# Grease, Charge and a Strand: An Antibody Meets a PilT-like Protein

How does an antibody settle on a surface that is greasy in the middle and charged around the rim? The target here is a putative PilT protein-like protein from Actinomycetes. Its helices present oily side chains such as F14 and L21, with lysines and arginines close by, and next to them runs a strand whose backbone also looks for partners. A binder must bury the grease, answer the positive charge and leave few polar groups unsatisfied.

The structures and outcomes below are all computed; no experiment stands behind them. Residues are numbered sequentially along each chain.

Target sequence: MTEVYAPALIDLEFANVTRGLLRAGKITEHMADRAVRKLPSFPMRRVKHEGLLFRVWELRHNYSPYDASYVALAEQLGATLLTGDARLQRGTGKRCPVELIG

Starting design, an antibody Fv with a heavy and a light chain: VH: EVKLEESGGGLVQPGGSMKLSCAASGFNIQYFAMNWVRQSPEKGLEWVAEIGNLLLPDAIYYAESVKERFTILRDDSKSSVYLQMNSLRAEDTGIYYCSRYNFFAFVSPYNGVGVWGAGTTVTVSS VL: DIQMTQSPTSLSASVGETVTITCRTSENIDNYLTWYQQKQGKSPQVLVYNADSLEDGVPSRFSGSGSGTQYSLKINSLQPEDFGTYYCQHHDIGSSTFGGGTKLEIK

This is the structural model for those sequences.
Amino acid sequence: MTEVYAPALIDLEFANVTRGLLRAGKITEHMADRAVRKLPSFPMRRVKHEGLLFRVWELRHNYSPYDASYVALAEQLGATLLTGDARLQRGTGKRCPVELIG
Amino acid sequence: EVKLEESGGGLVQPGGSMKLSCAASGFNIQYFAMNWVRQSPEKGLEWVAEIGNLLLPDAIYYAESVKERFTILRDDSKSSVYLQMNSLRAEDTGIYYCSRYNFFAFVSPYNGVGVWGAGTTVTVSS
Amino acid sequence: DIQMTQSPTSLSASVGETVTITCRTSENIDNYLTWYQQKQGKSPQVLVYNADSLEDGVPSRFSGSGSGTQYSLKINSLQPEDFGTYYCQHHDIGSSTFGGGTKLEIK
């Protein structure tokens, strides 16, 4: 069984995306409310930022801090994060073994 | 390896029906919005339908040209997406691709749209 | 709906030349634009995402640029394997639009 992990900030970023969809008329108020209410029980594990920051900073020349947090977490866990993309698997074959989200 | 494999295409007469399937492997589809895109010589690539992920299961959208004739469905337990096509017309002829969209794309170094299957051909002809 | 105008519709070029393909949008899309390459008989493959981020495994002779309503794909020093059709795409939840495509042919 594969666990999915994300940096804790993912919850606020999802809420912001959901707010944008609501403003654009792409979802109803009911749909938005339900999505945000379900988010705490969405099957992923949140990782606090404190344990990622040093690696995020090391990656600053290649990634924004937001993107670097996902890369840093993948490295720490030796796991494929939310993306699970084959190109991640191919591009990181040297240091971070990235596995597809299954 | 992340893979999407479409099936179910073929020849059908105008007014007929057909159901396409997309089998996903190498990733958990419940985290992704899933899409159908079609291609014809006349129109090129054309988005057809999208269905939301586990957080937004009712977020279902269709291109205007297929609204009320096509139905997108997903079954996450079978890692599959379907496209039920009814009242088919000649202009629905094309290659149908399944693709995914990462709903969290703004927080990932990869924006979610990147893996397409080989496609399945639908020909609507008398 | 966002309209996307891709130009040119077709382009003939020789190996070693540099070409540029453009995609113009009816409104600001905040760099949420993807460039694809499609070789005959194959499905589209991502080259560039987020307007300027190169997909892993794509040669560095490809580059994307632009912002707002105007975006470009540049191919330096064309190689024989670069001939095919190129598409731009804007995708948002519930809304996806492709450019009309650019067929890149050997001169």

At the start, heavy-chain L55 in CDR-H2 packs on target F14, K38, L39 and F42, while heavy-chain D58 pairs with target R34. Each design below is compared with the running best, which at first is this starting design.

## The helical groove and the light-chain loops

Q: Does the variant with heavy-chain L54V and F103W and light-chain D56Y hold on to the target more tightly?

A: Seemingly not; its predicted grip stays similar, and the starting design remains the running best. In CDR-H2, V54 keeps L54's backbone hydrogen bond to target K38 and its packing on F42. In CDR-H3, F103 sits on target F14 and L21, whereas W103 covers F14, F42 and P97. In CDR-L2, D56 has no steady contact, but Y56 packs on R87 and R90. Perhaps the new contacts merely offset those lost, such as heavy-chain F104's packing on target L82.

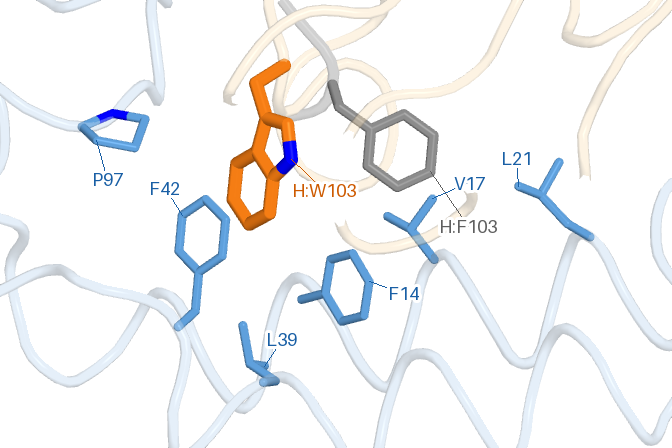
Close-up of heavy-chain F103W near target F14, L21, F42 and P97, with the old side chain gray, the new one orange and the target's residues blue. Dashes in these pictures mark polar contacts in a single prediction; some don't hold up in repeat predictions, and the text doesn't count them.

Q: If light-chain I93F were adopted, would it be worth keeping for binding purposes?

A: Yes, predicted binding improves with it, and it becomes the running best. This is a single substitution, so the gain belongs to it. In CDR-L3, I93 packs on target L21 and makes a backbone hydrogen bond to K26. F93 packs on both residues, though that hydrogen bond is no longer seen. A likely reason is size: the larger aromatic side chain can cover more of the greasy surface. The pose also shifts, bringing light-chain Y49 onto target R87 and D56 onto R90.

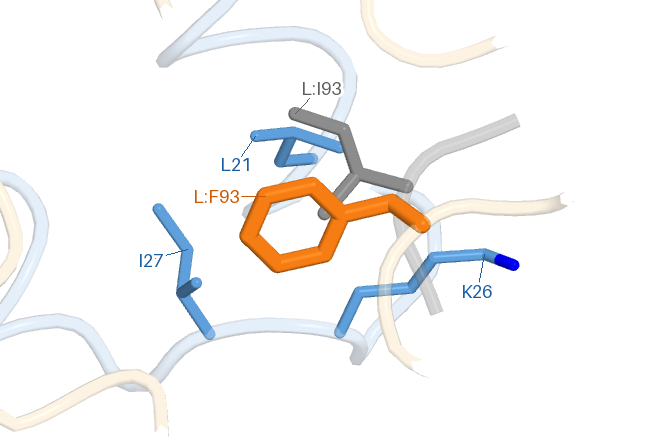
Close-up of light-chain I93F near target L21, K26 and I27.

## CDR-H3 and CDR-H1 around target F42

Q: If you tried heavy-chain F104L with light-chain Y32E and H91Y, what outcome for binding would you anticipate?

A: Essentially no change is predicted, so the I93F design stays the running best. In CDR-H3, F104 packs on target F42, L82 and P97; the smaller L104 only grazes L82, T83 and G84. Light-chain positions 32 (CDR-L1) and 91 (CDR-L3) have no steady target contact before or after. The light chain also loses its contacts with R87 and R90. The contacts alone would suggest a loss, so they don't explain the level result.

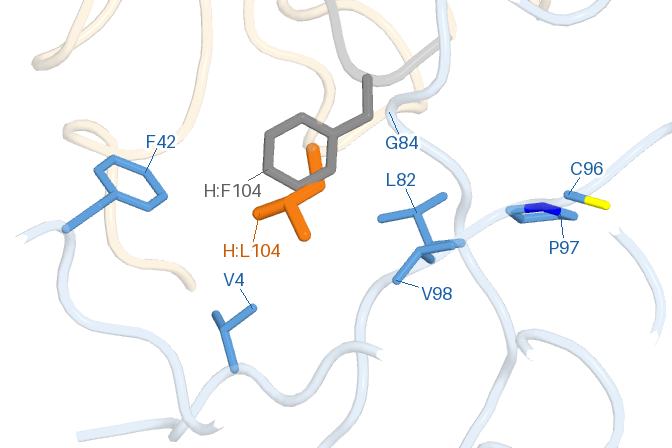
Close-up of heavy-chain F104L near target F42, L82, G84 and P97.

Q: Does the variant with heavy-chain F104L and light-chain Y49G hold on to the target more tightly?

A: Seemingly not; its grip is modelled as similar, and the running best is unchanged. This time L104 keeps F42 and P97 but gives up L82. Light-chain Y49, a framework residue, packs on target R87 and hydrogen-bonds to its backbone; G49, with no side chain to offer, has no steady contact. Light-chain N50 now packs on R87 and heavy-chain F103 on P97, which may make up for the loss.

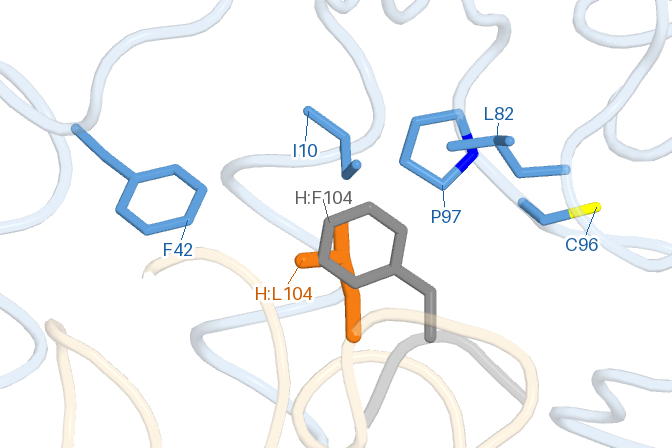
Close-up of heavy-chain F104L near target I10, F42, L82 and P97.

Q: If heavy-chain Y31D, F103H and P109L were adopted, would they be worth keeping for binding purposes?

A: No, predicted binding declines sharply with them, and the running best stays. In CDR-H1, Y31 packs on target V4, F42 and P43 and hydrogen-bonds to the backbone of P43; D31 only grazes F42. In CDR-H3, F103 gives up G84 for a faint touch on I101, and P109 gives up V17 and L21 for one on G102. A small charged aspartate plausibly suits this greasy patch less than a tyrosine, but the three changes can't be separated.

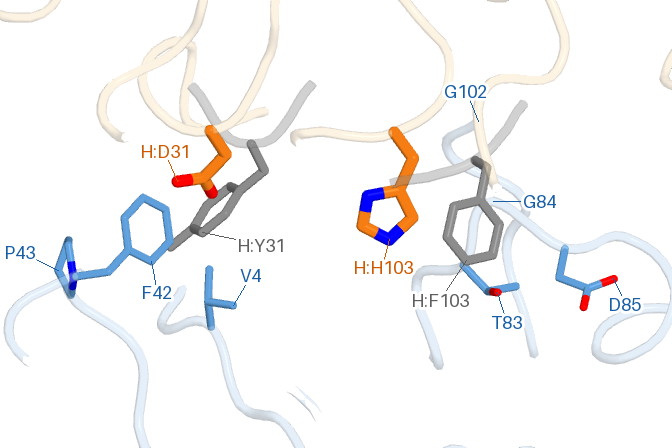
Close-up of heavy-chain Y31D and F103H near target V4, F42, P43, G84 and G102.

## CDR-H2 beside K38, and the tip of CDR-H3

Q: If you tried heavy-chain L54G and A105S with light-chain S53I, what outcome for binding would you anticipate?

A: An improvement is predicted, and this design becomes the running best. In CDR-H2, G54 keeps L54's backbone hydrogen bond to target K38 but loses its packing on F42 and P43. Heavy-chain Q30, in CDR-H1, now packs on those two residues instead. Neither S105 in CDR-H3 nor I53 in CDR-L2 has a steady target contact, and the light chain loses its touches on R87 and R90. The contacts don't show which substitution helps.

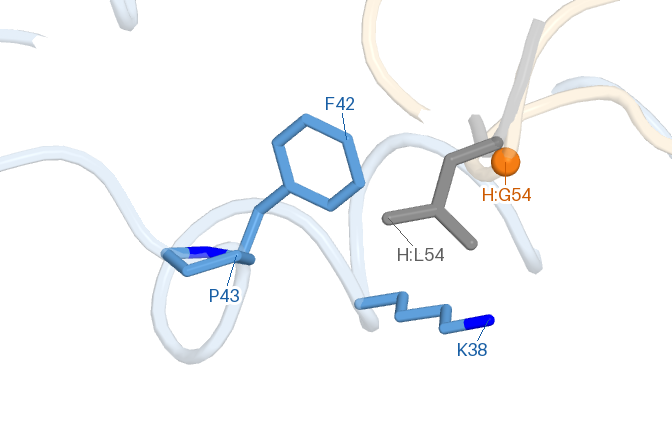
Close-up of heavy-chain L54G near target K38, F42 and P43.

Q: Does the variant with heavy-chain N28S, N102L and Y110D hold on to the target more tightly?

A: Seemingly yes; the model predicts a better grip, and this becomes the running best. None of the three old residues has a steady target contact. In CDR-H3, L102 now packs on target L82, T83 and I101, and D110 packs on T2 and hydrogen-bonds to it. S28, in CDR-H1, still has no steady contact. Exchanging a polar asparagine for a greasy leucine beside L82 and I101 is a plausible part of the gain, though it isn't isolated.

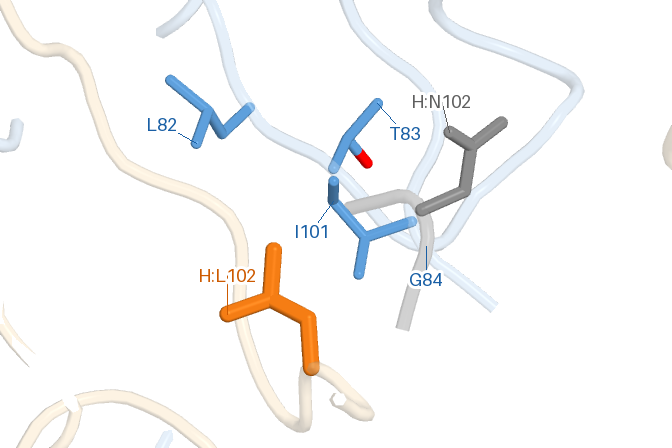
Close-up of heavy-chain N102L near target L82, T83, G84 and I101, with the old binder laid onto the new pose.

Q: If heavy-chain L55R, L102D and S105Y were adopted, would they be worth keeping for binding purposes?

A: No, predicted binding falls steeply, and the running best stays. Before the change, L55 in CDR-H2 packs on target F14, K38, L39 and F42. In CDR-H3, L102 covers L82, T83 and I101, while S105 packs on Y70 and T83 and hydrogen-bonds to T83. The model can't place the variant reliably, so its new contacts can't be read. One suspicion is that R55 brings positive charge to a greasy site that already holds K38.

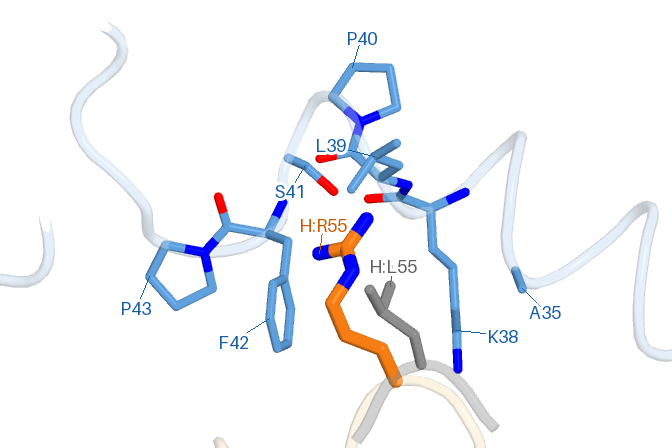
Close-up of heavy-chain L55R near target K38, L39, F42 and P43, with the variant laid onto the earlier design's pose.

## CDR-H3 along the target's strand

Q: If you tried heavy-chain Q30G, F104Q and S105A, what outcome for binding would you anticipate?

A: A large decline is predicted, and the running best is kept. In CDR-H1, Q30 packs on target F42 and P43, while G30 only brushes F42. In CDR-H3, Q104 still packs on I10 and F14, as F104 does, but it is polar against greasy neighbors. A105 keeps its packing on Y70 and T83 and loses the hydrogen bond to T83. Any of these may contribute; the design doesn't say which.

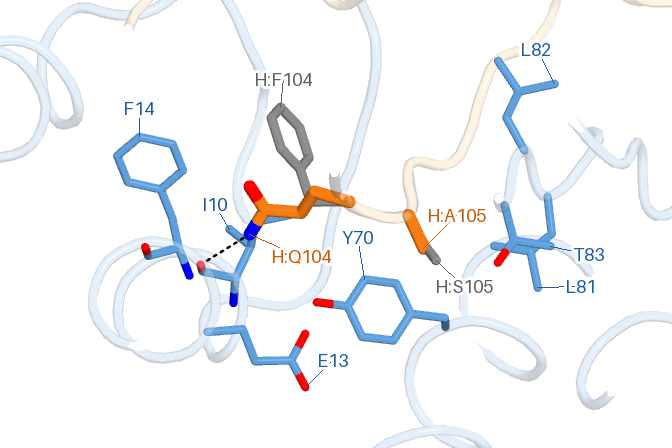
Close-up of heavy-chain S105A and F104Q near target I10, F14, Y70 and T83.

Q: Does the variant with heavy-chain F106S and V113Q and light-chain N31K hold on to the target more tightly?

A: Seemingly not; its grip is predicted to loosen, and the running best stays. In CDR-H3, F106 packs on target V4 and L82, and its backbone pairs with that of L82. S106 keeps the backbone pairing but loses the packing, as might be expected of a small polar side chain. Position 113 lightly touches E99 either way. In CDR-L1, K31 puts a positive charge near target R90, which is probably no help either.

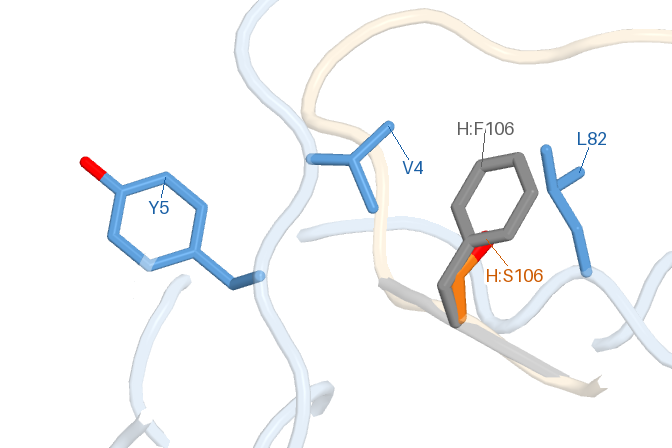
Close-up of heavy-chain F106S near target V4, Y5 and L82.

Q: If heavy-chain P109K and G112L and light-chain Y32L were adopted, would they be worth keeping for binding purposes?

A: Yes, predicted binding improves with them, and this design becomes the running best. In CDR-H3, P109 lightly touches target E3, Y5 and A79, while K109 packs on L77 and A79. G112 hardly meets E99, but L112 packs on L82, a natural match of grease with grease. In CDR-L1, L32 loses a faint touch on G84. Heavy-chain S108 also gains a hydrogen bond to the backbone of target E3. The gain belongs to the set.

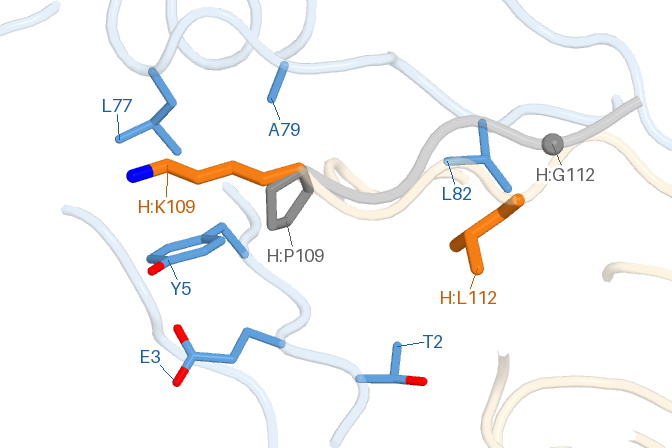
Close-up of heavy-chain P109K and G112L near target E3, Y5, L77, A79 and L82.

## The light-chain rim

Q: If you tried light-chain D56E and F93Y, what outcome for binding would you anticipate?

A: A decline is predicted, and the running best is kept. In CDR-L2, D56 has only a faint touch on target Q89, which E56 loses. In CDR-L3, Y93 matches F93 contact for contact: packing on L21 and a backbone hydrogen bond to K26. The contacts don't account for the decline. One possibility is that tyrosine's added hydroxyl is less at ease in a greasy spot.

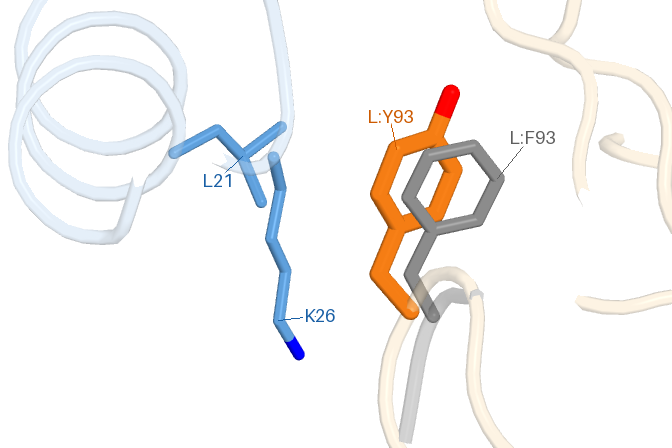
Close-up of light-chain F93Y near target L21 and K26.

Q: Does the variant with heavy-chain F103L and light-chain I53N hold on to the target more tightly?

A: Seemingly yes; a better grip is predicted, and this becomes the running best. In CDR-L2, I53 packs on target A86 and R90. N53 keeps both contacts and adds a hydrogen bond to R90, a fitting role for a polar side chain beside an arginine. In CDR-H3, F103 packs on V17 and L21, which L103 only grazes. The asparagine is the likelier source of the gain, but the two arrive together.

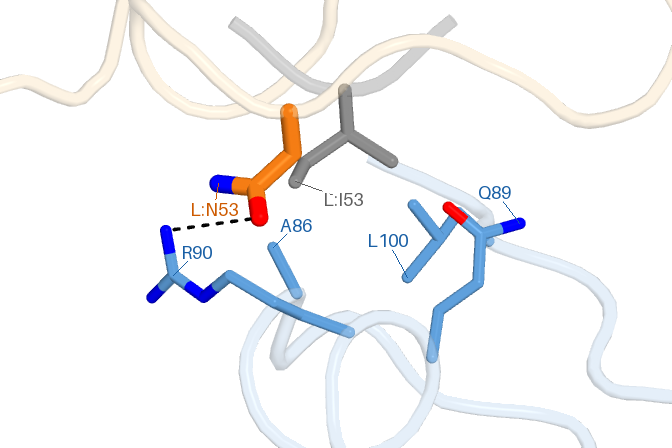
Close-up of light-chain I53N near target A86, Q89 and R90.

## CDR-H2 and CDR-H3 at the groove and strand

Q: If heavy-chain L55F and S108I were adopted, would they be worth keeping for binding purposes?

A: No, a large loss of binding is predicted, and the running best stays. In CDR-H2, F55 keeps target F14, L39 and F42 but drops K38. In CDR-H3, S108 hydrogen-bonds to the backbone of E3, and its own backbone pairs with that of T80. I108 keeps the backbone pairing and packs on T2, V4 and L82, but its greasy side chain can't replace the bond to E3. That may matter, though F55 may share the blame.

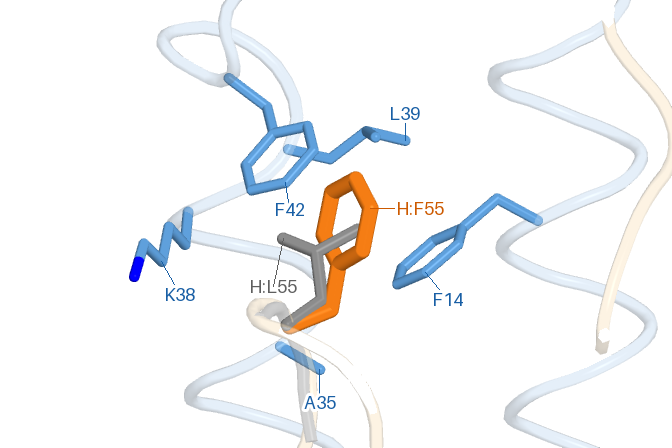
Close-up of heavy-chain L55F near target F14, K38, L39 and F42.

Q: If you tried heavy-chain S105L and S108G, what outcome for binding would you anticipate?

A: A steep decline is predicted, and the running best is kept. Both positions are in CDR-H3. L105 still packs on target Y70 but loses T83, including the hydrogen bond that S105 makes there. G108 only grazes A79 and loses both the bond to E3 and the pairing with T80. Losing two serine hydroxyls at a polar backbone edge is a plausible cause, but the pose shifts too.

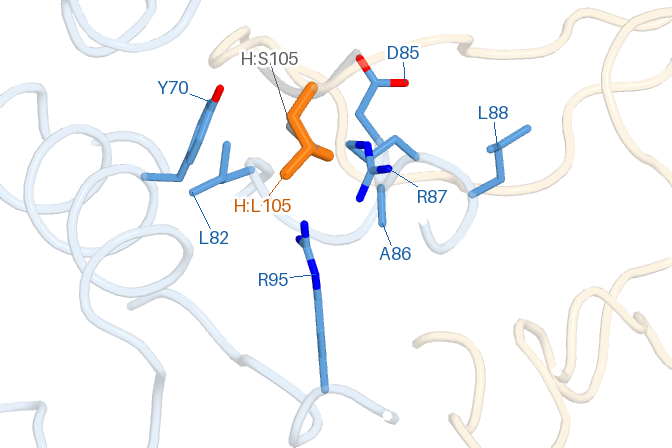
Close-up of heavy-chain S105L near target Y70, L82, D85 and L88.

Q: Does the variant with heavy-chain Q30R, F104W and S108G hold on to the target more tightly?

A: Seemingly not; its grip is predicted to loosen greatly, and the running best stays. In CDR-H1, R30 packs on target F42 and P43 just as Q30 does. In CDR-H3, W104 keeps I10 and F14 but loses M44, so added bulk brings no added contact. G108 keeps the backbone pairing with T80 and, lacking a side chain, loses the bond to E3. That loss may weigh here, but it isn't isolated.

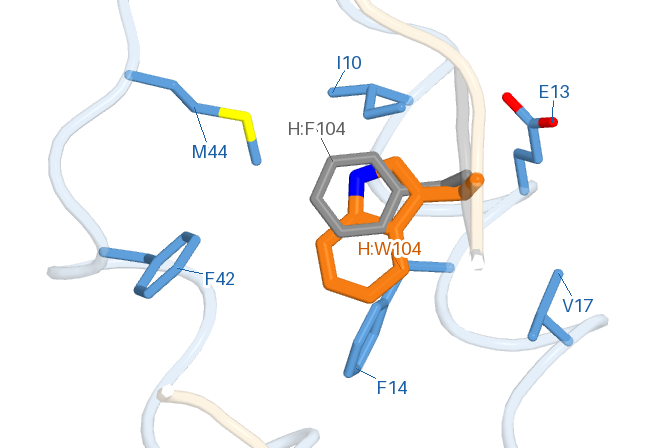
Close-up of heavy-chain F104W near target I10, F14, F42 and M44.

Q: If heavy-chain L56G, S108M and L112S were adopted, would they be worth keeping for binding purposes?

A: No, predicted binding drops sharply with them, and the running best stays. In CDR-H2, L56 packs on target I27 and A35. In CDR-H3, S108 holds E3 and T80, and L112 packs on T2 and L82. The variant's placement is too uncertain for its contacts to be read. Two greasy side chains are removed at once, which plausibly weakens the hold.

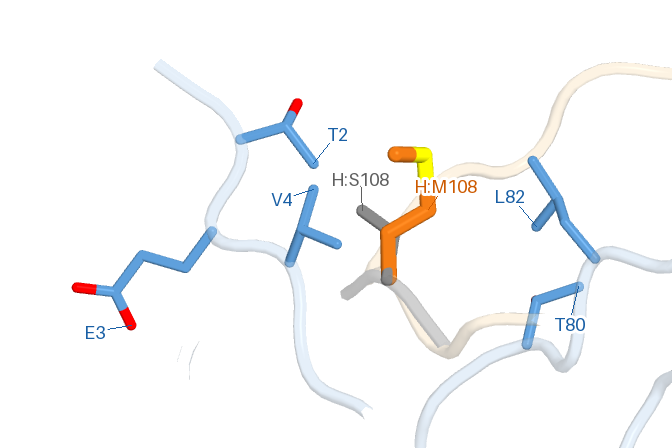
Close-up of heavy-chain S108M near target T2, E3, V4, T80 and L82.

Q: If you tried heavy-chain N53E and S108D with light-chain H91I, what outcome for binding would you anticipate?

A: A large decline is predicted, and the running best is kept. In CDR-H2, E53 grazes target F14 and F42, where N53 grazes F14 alone. In CDR-L3, I91 packs on G102, which H91 barely meets. In CDR-H3, D108 keeps the backbone pairing with T80 but loses the bond to E3; a negative charge near a glutamate is a poor prospect. The other two changes could still contribute.

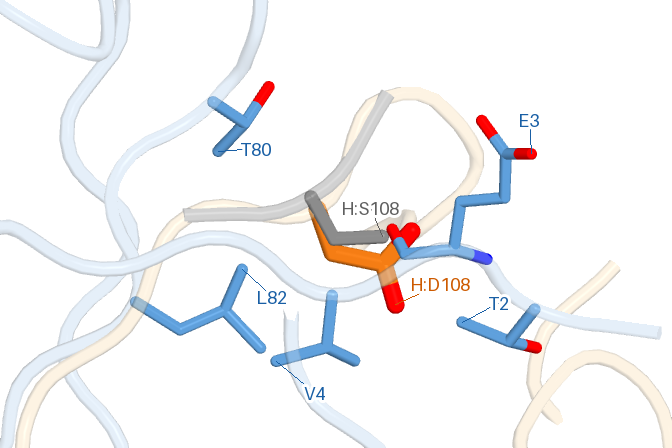
Close-up of heavy-chain S108D near target T2, E3, V4, T80 and L82.

## The whole interface

The overall best is the design that brought in heavy-chain F103L and light-chain I53N, and it is predicted to bind far better than the start.

Final design, heavy and light chains: VH: EVKLEESGGGLVQPGGSMKLSCAASGFSIQYFAMNWVRQSPEKGLEWVAEIGNGLLPDAIYYAESVKERFTILRDDSKSSVYLQMNSLRAEDTGIYYCSRYLLFSFVSKDNLVGVWGAGTTVTVSS VL: DIQMTQSPTSLSASVGETVTITCRTSENIDNLLTWYQQKQGKSPQVLVYNADNLEDGVPSRFSGSGSGTQYSLKINSLQPEDFGTYYCQHHDFGSSTFGGGTKLEIK

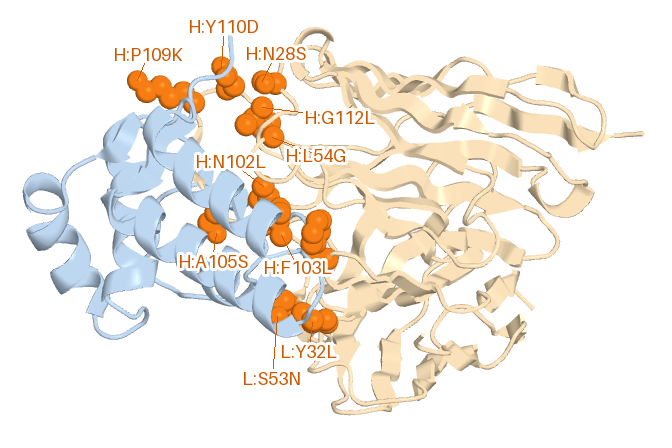
The whole final complex, with the target pale blue, the binder pale orange and the side chains that differ from the start as orange spheres.

So what does this target want from a binder? In the groove, the predictions favor leucine at heavy-chain 55: arginine and phenylalanine there both appear in designs that fall far behind, though never alone. Light-chain 93 favors phenylalanine, the one preference over isoleucine shown by a single substitution. Heavy-chain 104 also suits phenylalanine; leucine holds level in early designs, while glutamine and tryptophan appear only in much weaker ones. Heavy-chain 103 looks more forgiving.

Along the strand, the predictions favor greasy side chains at heavy-chain 102, 106 and 112, around target L82. Between them, small hydroxyl-bearing serines seem to suit 105 and 108. Every replacement tried at 108 (isoleucine, glycine, methionine, aspartate) comes with a large predicted loss, always in company, so the pattern is suggestive rather than proven.

At the rim, acids answer bases: in the final model, heavy-chain D58 pairs with target R34, and light-chain D52 and D92 pair with R90 and K26. Light-chain N53 adds a hydrogen bond to R90. What the predictions advise against is charge pressed into the greasy groove, positive charge beside the target's own lysines and arginines, and the loss of the serine at 108.